# Designing a minibinder against Tubby C 2

The binder covered a stretch of β-strands on Tubby C 2, a protein from Eubacteriales. Leucine, valine and isoleucine side chains made this surface largely hydrophobic, while arginines, lysines and small polar residues lay in the same strands and in nearby loops.

Target sequence, possibly a single domain of the protein: MKYFIKRDVCADFGAFEIYDETGIEKYLAEFSKSKRSRKIIIHSADEIFVKIRCLSVSNIIACNINAGGKKMRILMGVNRNELVCICSGVNWKICGNIAQKSFSVQDVDNTVIAVQKRVFSSTESYELDVFSPSNELLSISVAVCINMLNTVDNPVRQAV

Starting minibinder, 76 residues: MSLEELEEIIREKVEYLRENGEDAVVLRLHVRDEDGDEKIIEVVVFDDGSVIPFYSGEDIIREYDNLDGVEILGEN

Predicted structure:
């Protein structure tokens, strides 16, 4: 199933609009800001599907993802001069160019779970292809976490 | 420090977060890993009680799975 993820440039704290391949907005990922952390709520109308808590610590961002009881943790930061994204709670790995928002999500058997690429003519839009419905919310959550880098209040990006 | 003592500290941090309307805080722990090396690891504590223990030094990022395999020497 394919999604189109578009950054909402008018949102004060940031947001991503997530459209299905028919062009209907299926999810909204809204950011909020607190004193020391970030919250992300991925919802549709009045129903919350994912809650993400993020904290910037030293030179990394640590994210706790809860998608309807499915849990994942993400560490994002610079590792040996390369921006990396490390997943735990599920046995996934992120491969590709995180800095360019062009990556694949793979399981332990190298089975592709999801693929994101930047839309050719845009710096603010992404195409996410999720190959199994059971991985929809966690895959979208990974994409949102990666896509927020190089954007609002992201300390990992300061060297660029 | 025992894991029981650490769990109590984490519960205190969760209570603090909820009372003050904050989402997360970091603890810094002095530990000895399985190789005998001493280091400072960080533990992000979220207001729902979940934690992410990790090390980010010398251009290396490593997550610790529930602090298995490290000896906790104290809070730093």
């Amino acid at each position: 199933m394919k999604y189109f993820i578009k950054r909402d440039v008018c949102a004060d704290f940031g947001a991503f609009e997530i459209y299905d391949e028919t062009g209907i907005e299926k999810y909204l990922a809204e950011f909020s800001k607190s004193k020391r952390s970030r919250k992300i709520i991925i919802h549709s109308a009045d129903e919350i599907f994912v809650k993400i808590r993020c904290l910037s610590v030293s030179n990394i961002i640590a994210c706790n993802i809860n998608a309807g009881g499915k849990k994942m943790r993400i560490l994002m930061g610079v590792n040996r001069n390369e921006l990396v994204c490390i997943c735990s709670g599920v046995n996934w790995k992120i491969c590709g160019n995180i800095a360019q928002k062009s990556f694949s999500v793979q399981d332990v058997d190298n089975t592709v779970i999801a693929v994101q690429k930047r839309v050719f003519s845009s710096t603010e839009s992404y195409e996410l292809d999720v190959f199994s419905p059971s991985n929809e919310l966690l895959s979208i959550s990974v994409a949102v976490c990666i896509n927020m880098l190089n954007t609002v209040d992201n300390p990992v990006r300061q060297a660029v | 420090m025992s894991l029981e003592e650490l769990e109590e500290i984490i519960r205190e941090k969760v209570e603090y977060l909820r009372e003050n309307g904050e989402d997360a805080v970091v603890l810094r722990l002095h530990v000895r890993d399985e190789d005998g090396d001493e280091k400072i690891i960080e533990v992000v504590v979220f207001d729902d009680g979940s934690v992410i223990p990790f090390y980010s030094g010398e251009d290396i990022i490593r997550e610790y799975d529930n602090l298995d395999g490290v000896e906790i020497l104290g809070e730093n």

All structures and binding effects described here were predicted by computation, and none was measured in an experiment.

At the start, binder A24 and V44 rested on target L55, and binder V26 and E42 on target V57. Binder I52, F54 and I61 gathered around target L75, while binder F46 lay against target R53, C54 and N64. The binder's D23, D47 and E63 formed salt bridges with target K39, R53 and R73, respectively. Each mutant was made from the working design, the best one so far, and compared with it. All substitutions were in the binder.

## 1. A24V + D48T + I52Q

A24V + D48T + I52Q gave a large predicted loss. Binder I52 had lain against target A62, R73 and L75, binder A24 had touched target L55, and binder D48 had only grazed target N64. The mutant could not be placed reliably on the target. A polar glutamine in a mostly nonpolar site was a plausible cause, although the substitutions were not tested separately. The starting design was retained.

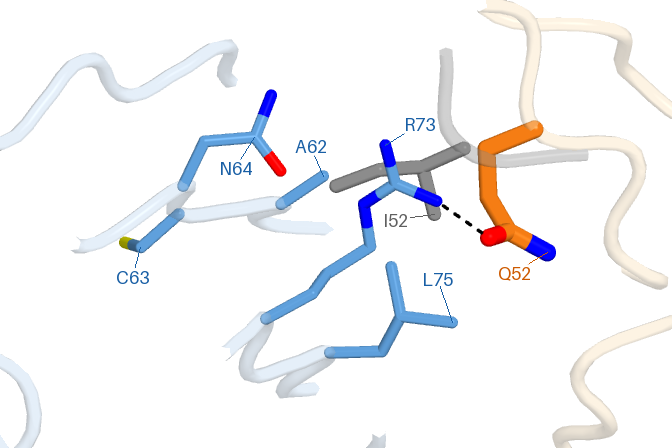
Binder I52Q beside target A62, C63, N64, R73 and L75, with the old side chain gray, the new one orange and target residues blue. Throughout, dashed lines are the polar contacts of just the one model drawn; the description keeps to bonds found in a majority of the models.

## 2. V44F + F46E + I61T

V44F + F46E + I61T ranked far lower and was discarded. Binder V44 had covered target L55, binder F46 had lain along target R53, and binder I61 had nestled among target I60, L75, G77, N79 and I86. No dependable complex emerged. Glutamate and threonine may have removed too much hydrophobic surface, or the new phenylalanine may have crowded its site.

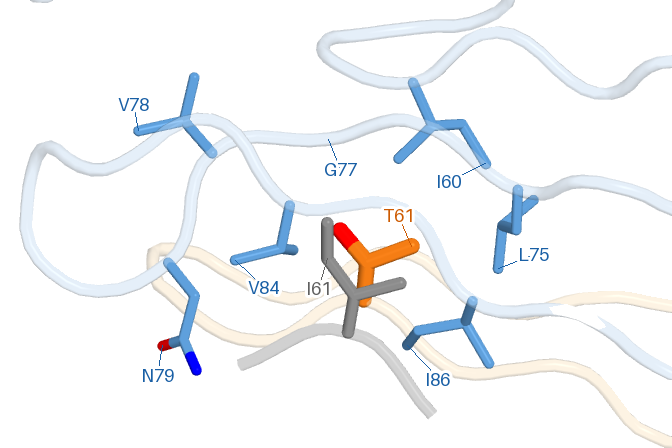
Binder I61T among target I60, L75, G77, N79, V84 and I86.

## 3. E42H

E42H was predicted to strengthen binding and entered the working design. On the binder's second strand, histidine did what glutamate had done, touching target V57 and hydrogen-bonding to target S58, so the local contacts did not explain the gain. Elsewhere, binder G21 gained a backbone hydrogen bond to target K35, and binder D23 settled against target K35 and R36. This closer fit between loops may have outweighed the lost hydrogen bond from binder S50 to target N64.

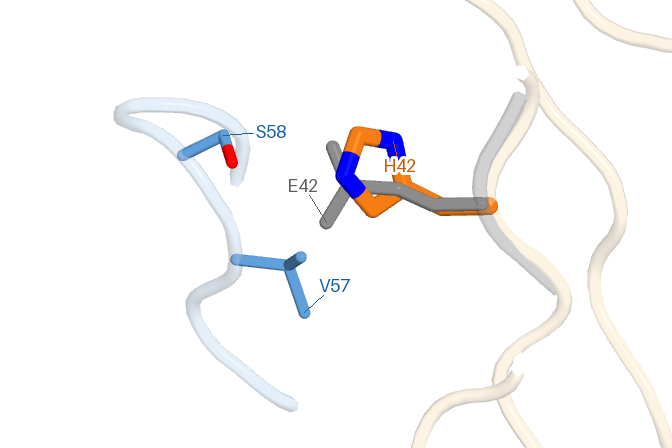
Binder E42H next to target V57 and S58.

## 4. E63P + V70F

E63P + V70F ranked higher, and both substitutions were carried forward. In the working design, E63 on the fourth strand had rested only on target S88, whereas proline reached target L75, I86, C87 and S88. Its compact nonpolar ring probably suited this patch better than a carboxylate. Binder I61 also gained contact with target V84, and binder D65 a hydrogen bond to target S88. Binder position 70 made no lasting target contact before or after, though its contribution was not isolated.

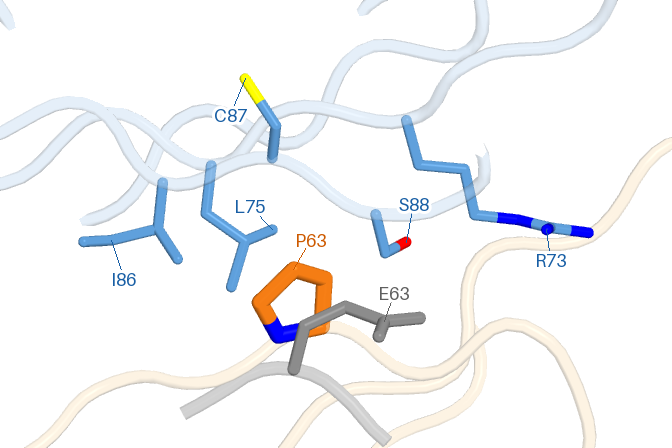
Binder E63P with target R73, L75, I86, C87 and S88.

## 5. E22K + P63E

E22K + P63E was predicted to weaken binding greatly and was dropped. Binder E22 had formed a salt bridge with target K35, and binder P63 had covered the patch around target I86. The mutant's placement was uncertain. Since earlier designs had tolerated glutamate at position 63, the reversal alone seemed an incomplete explanation, and repulsion between the new lysine and target K35 may have added to it.

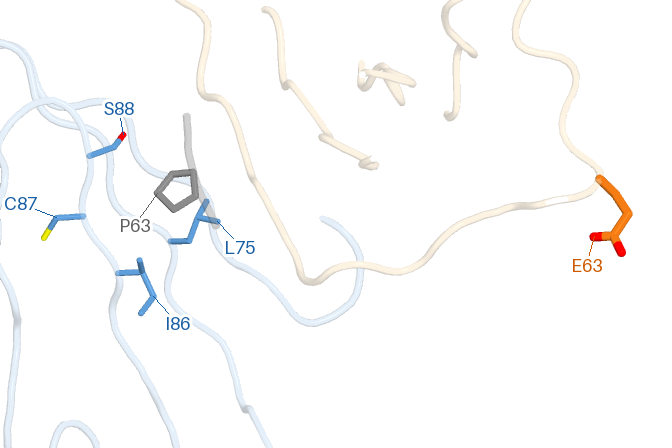
Binder P63E, overlaid on the earlier design's pose, near target L75, I86, C87 and S88.

## 6. V26A + G74S

V26A + G74S left predicted binding about the same and was not adopted. On the first strand, binder V26 had skimmed target R36, L55 and V57, and alanine still made contact with target V57. Binder position 74 had no stable target contact as either residue. Apparently, neither substitution removed anything the interface depended on.

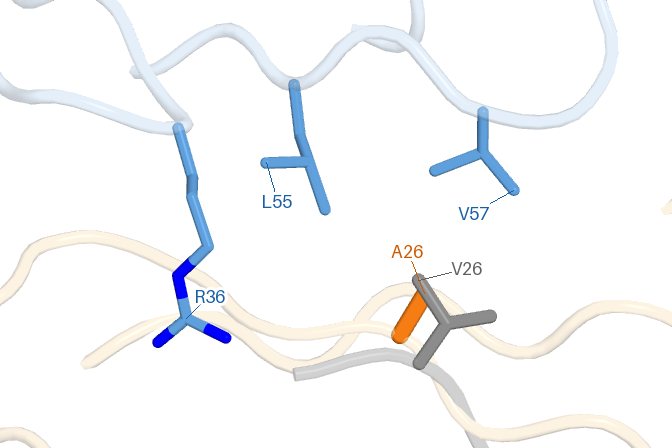
Binder V26A facing target R36, L55 and V57.

## 7. E22Q + D47E + F54V

A large predicted loss followed E22Q + D47E + F54V, so the working design stood. Binder F54 had spanned target V57, I60 and L75, while binder E22 and D47 had paired with target K35 and R53. With no trustworthy model of the new complex, the cause could only be inferred. Valine may have been too short to replace the aromatic ring, and disturbed salt bridges could have contributed.

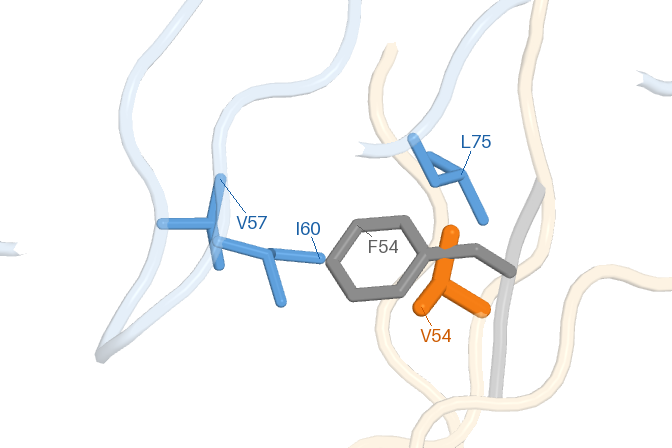
Binder F54V opposite target V57, I60 and L75.

## 8. V25W + S50Q + Y64Q

The mutant V25W + S50Q + Y64Q ranked far lower and was set aside. Binder S50 had hydrogen-bonded to target N64. Binder V25 had only brushed target R36, as had binder Y64 with target R73 and S88. No convincing binding arrangement was found. The serine's bond had vanished without evident harm in mutant 3, so crowding by larger side chains or disruption of the binder's own fold seemed more likely causes.

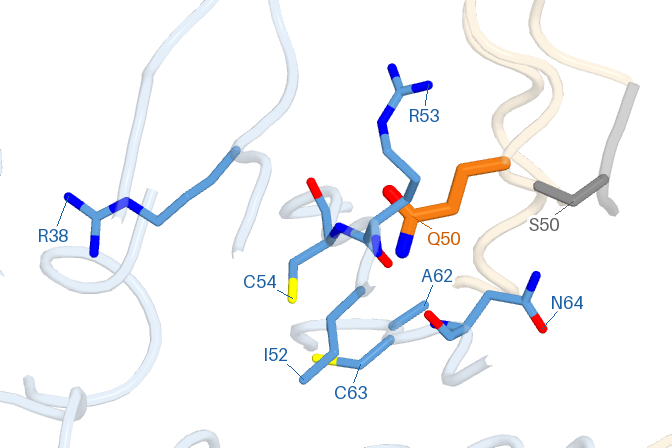
Binder S50Q, overlaid on the earlier design's pose, near target R38, R53, C54, A62 and N64.

## 9. V25M

V25M made no appreciable difference to predicted binding, and valine stayed. This first-strand position exchanged a glancing contact with target R36 for an equally faint one with target L55. Methionine's extra hydrophobic length probably offered little at a position so marginal to the interface.

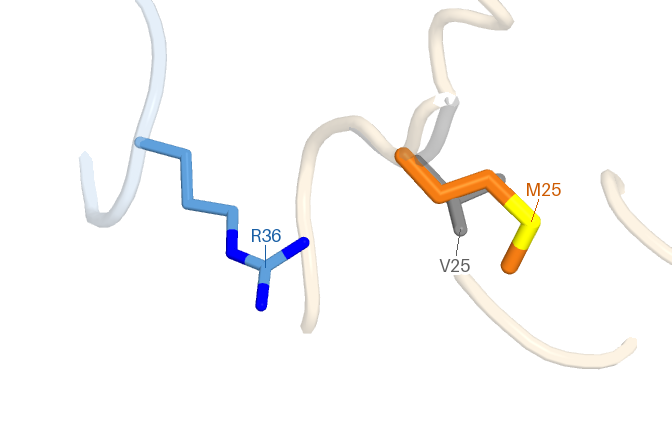
Binder V25M near target R36.

## 10. D48I + F54Y + R62Q

D48I + F54Y + R62Q was predicted to diminish binding sharply and was rejected. Binder D48 had formed a salt bridge with target R53, binder F54 had sat on target V57, I60 and L75, and binder R62 had scarcely reached target L75. The mutant's contacts could not be established. Isoleucine could not preserve the charge pair, and tyrosine may have pushed a hydroxyl into nonpolar surroundings, but neither effect was isolated.

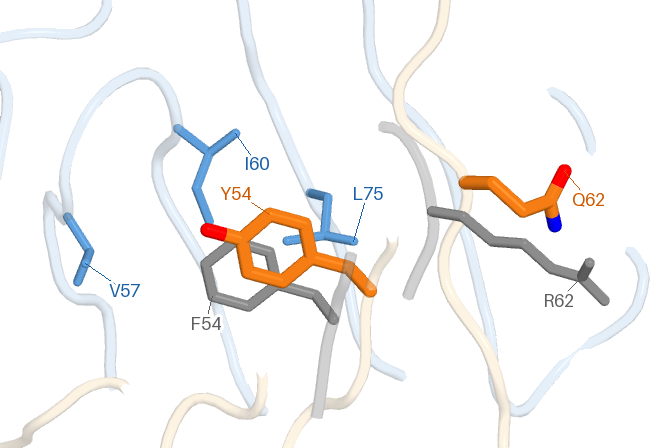
Binder F54Y + R62Q with target V57, I60 and L75.

## 11. R62K + P63F

R62K + P63F produced a large predicted loss, leaving the working design unchanged. Binder R62 had made little target contact, whereas binder P63 had fitted against target L75, I86, C87 and S88. The mutant had no well-defined position on the target. Because lysine preserved the charge, phenylalanine was the likelier cause: although hydrophobic, it was much bulkier than proline and lacked its backbone constraint.

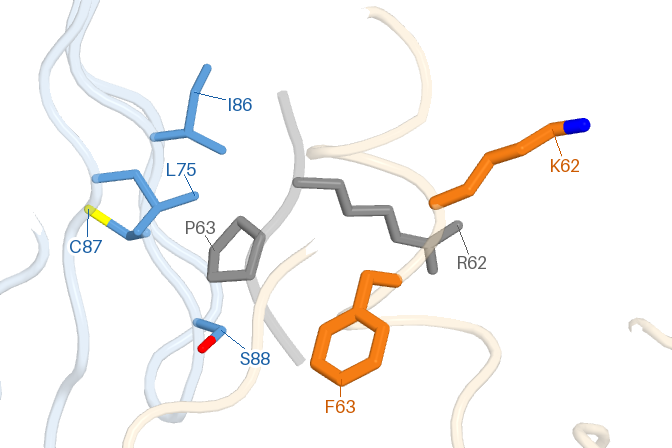
Binder R62K + P63F, overlaid on the earlier design's pose, beside target L75, I86, C87 and S88.

## 12. P53F + I60E + D65E

P53F + I60E + D65E was predicted to boost binding and became the working design. In a binder loop, E65 kept aspartate's salt bridge to target R73 and its hydrogen bonds to target S88 and the G89 backbone, and now also lay against that glycine. Binder position 53 lost its contact with target R73, while binder position 60 remained at the fringe of target N79. Glutamate's longer reach at position 65 may have helped, as may renewed contact between binder H42 and target V57, but no single substitution could be credited.

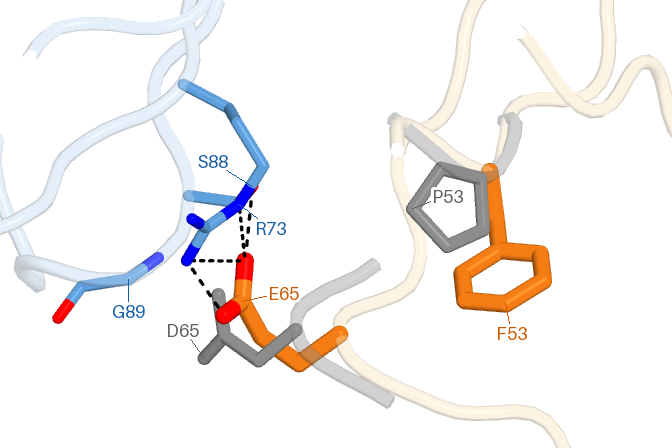
Binder P53F + D65E with target R73, S88 and G89.

## 13. V26F

V26F ranked about level with the working design and was not kept. Valine had touched target V57, and phenylalanine covered target L55 as well. Meanwhile, binder E22 lost its salt bridge to target K35, and binder D23 traded contacts with target S34 for a salt bridge to target K39. These shifts may have offset the added hydrophobic contact.

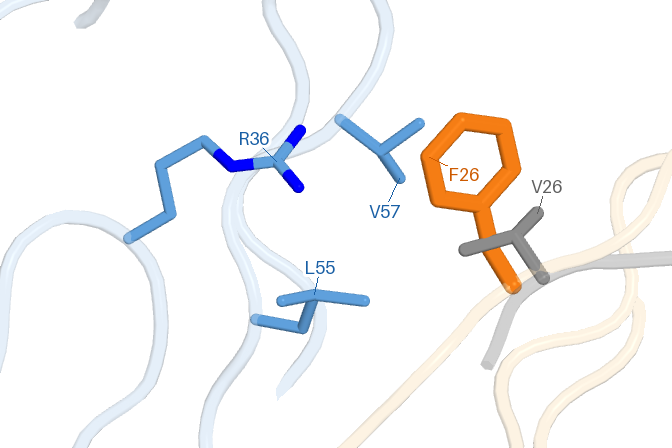
Binder V26F beside target R36, L55 and V57.

## 14. D48E

With D48E, predicted binding was essentially unchanged, so aspartate remained. Both acids formed a salt bridge from this binder loop to target R53. The flexible arginine could presumably accommodate either length.

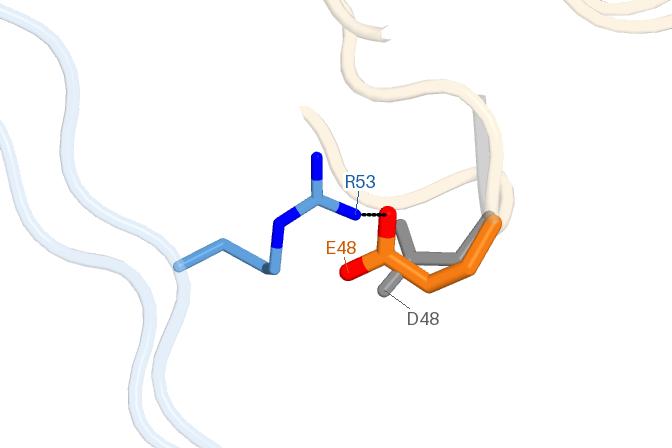
Binder D48E next to target R53.

## 15. H42I + D59E

H42I + D59E brought neither a clear predicted gain nor a loss and was not carried forward. Isoleucine touched target V57 as histidine had, and glutamate preserved the salt bridge to target R80. Each replacement appeared to do the same job as its predecessor.

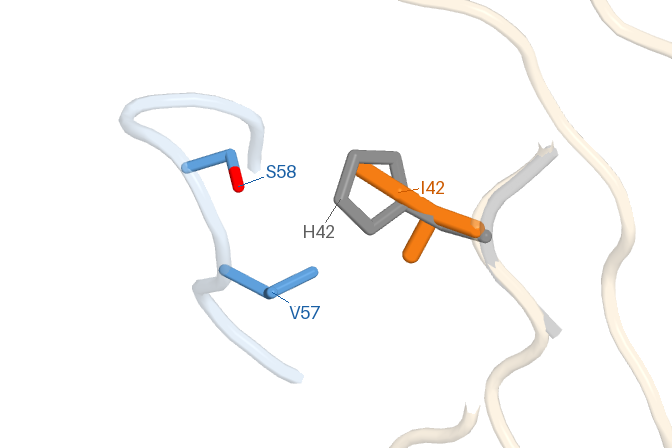
Binder H42I alongside target V57 and S58.

## 16. A24D

A24D ranked about the same, and alanine was retained. Aspartate kept the first strand's contact with target L55 and added a salt bridge to target R36 and a hydrogen bond to target S37. However, binder E22 and D23 lost contacts with target K35. The new polar interactions seemed to replace existing ones with little net benefit.

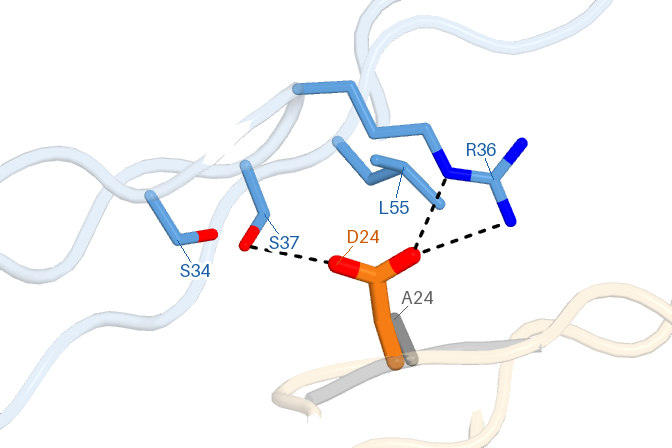
Binder A24D among target S34, R36, S37 and L55.

## The final design and what the target wanted

The best design was mutant 12, which ranked far higher than the start and carried E42H + P53F + I60E + E63P + D65E + V70F. Its interface was predicted with confidence.

Final sequence: MSLEELEEIIREKVEYLRENGEDAVVLRLHVRDEDGDEKIIHVVVFDDGSVIFFYSGEDEIRPYENLDGFEILGEN

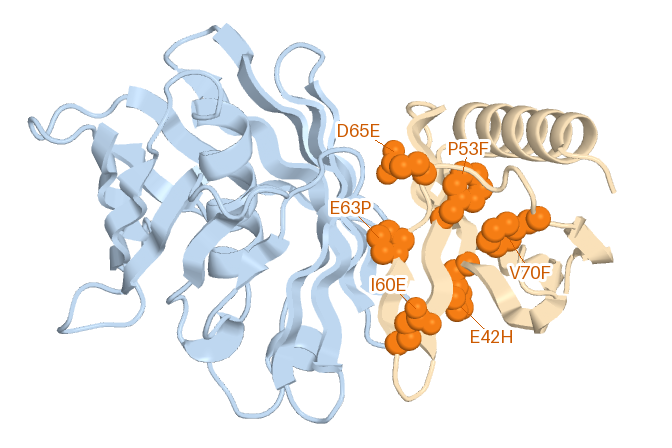
The whole final complex, with the target pale blue, the binder pale orange and side chains that differ from the start as orange spheres.

The predictions favored a hydrophobic center with closely fitting side chains. Binder F54, I61 and P63 surrounded target L75 and extended to target V57, I60 and I86. Binder I52 lay beside target A62, and binder A24, V44 and F46 covered target L55. Near target V57 there was more latitude: binder position 26 accepted alanine, valine or phenylalanine, and position 42 favored histidine over glutamate, with isoleucine apparently serving as well.

Around that center, the predictions favored acids facing the target's basic residues. Binder E22 paired with target K35, binder D47 and D48 with target R53, binder D59 with target R80, and binder E65 with target R73. Binder D23 hydrogen-bonded along the target loop from S34 to S37. Either acid sufficed at binder positions 48 and 59.

The predictions argued against polar or charged replacements at binder positions 46, 52 and 61, a smaller or hydroxyl-bearing residue at 54, a bulky ring at 63, and a positive charge at 22. Each of these cautions remained an inference, because every large predicted loss came from several substitutions made together.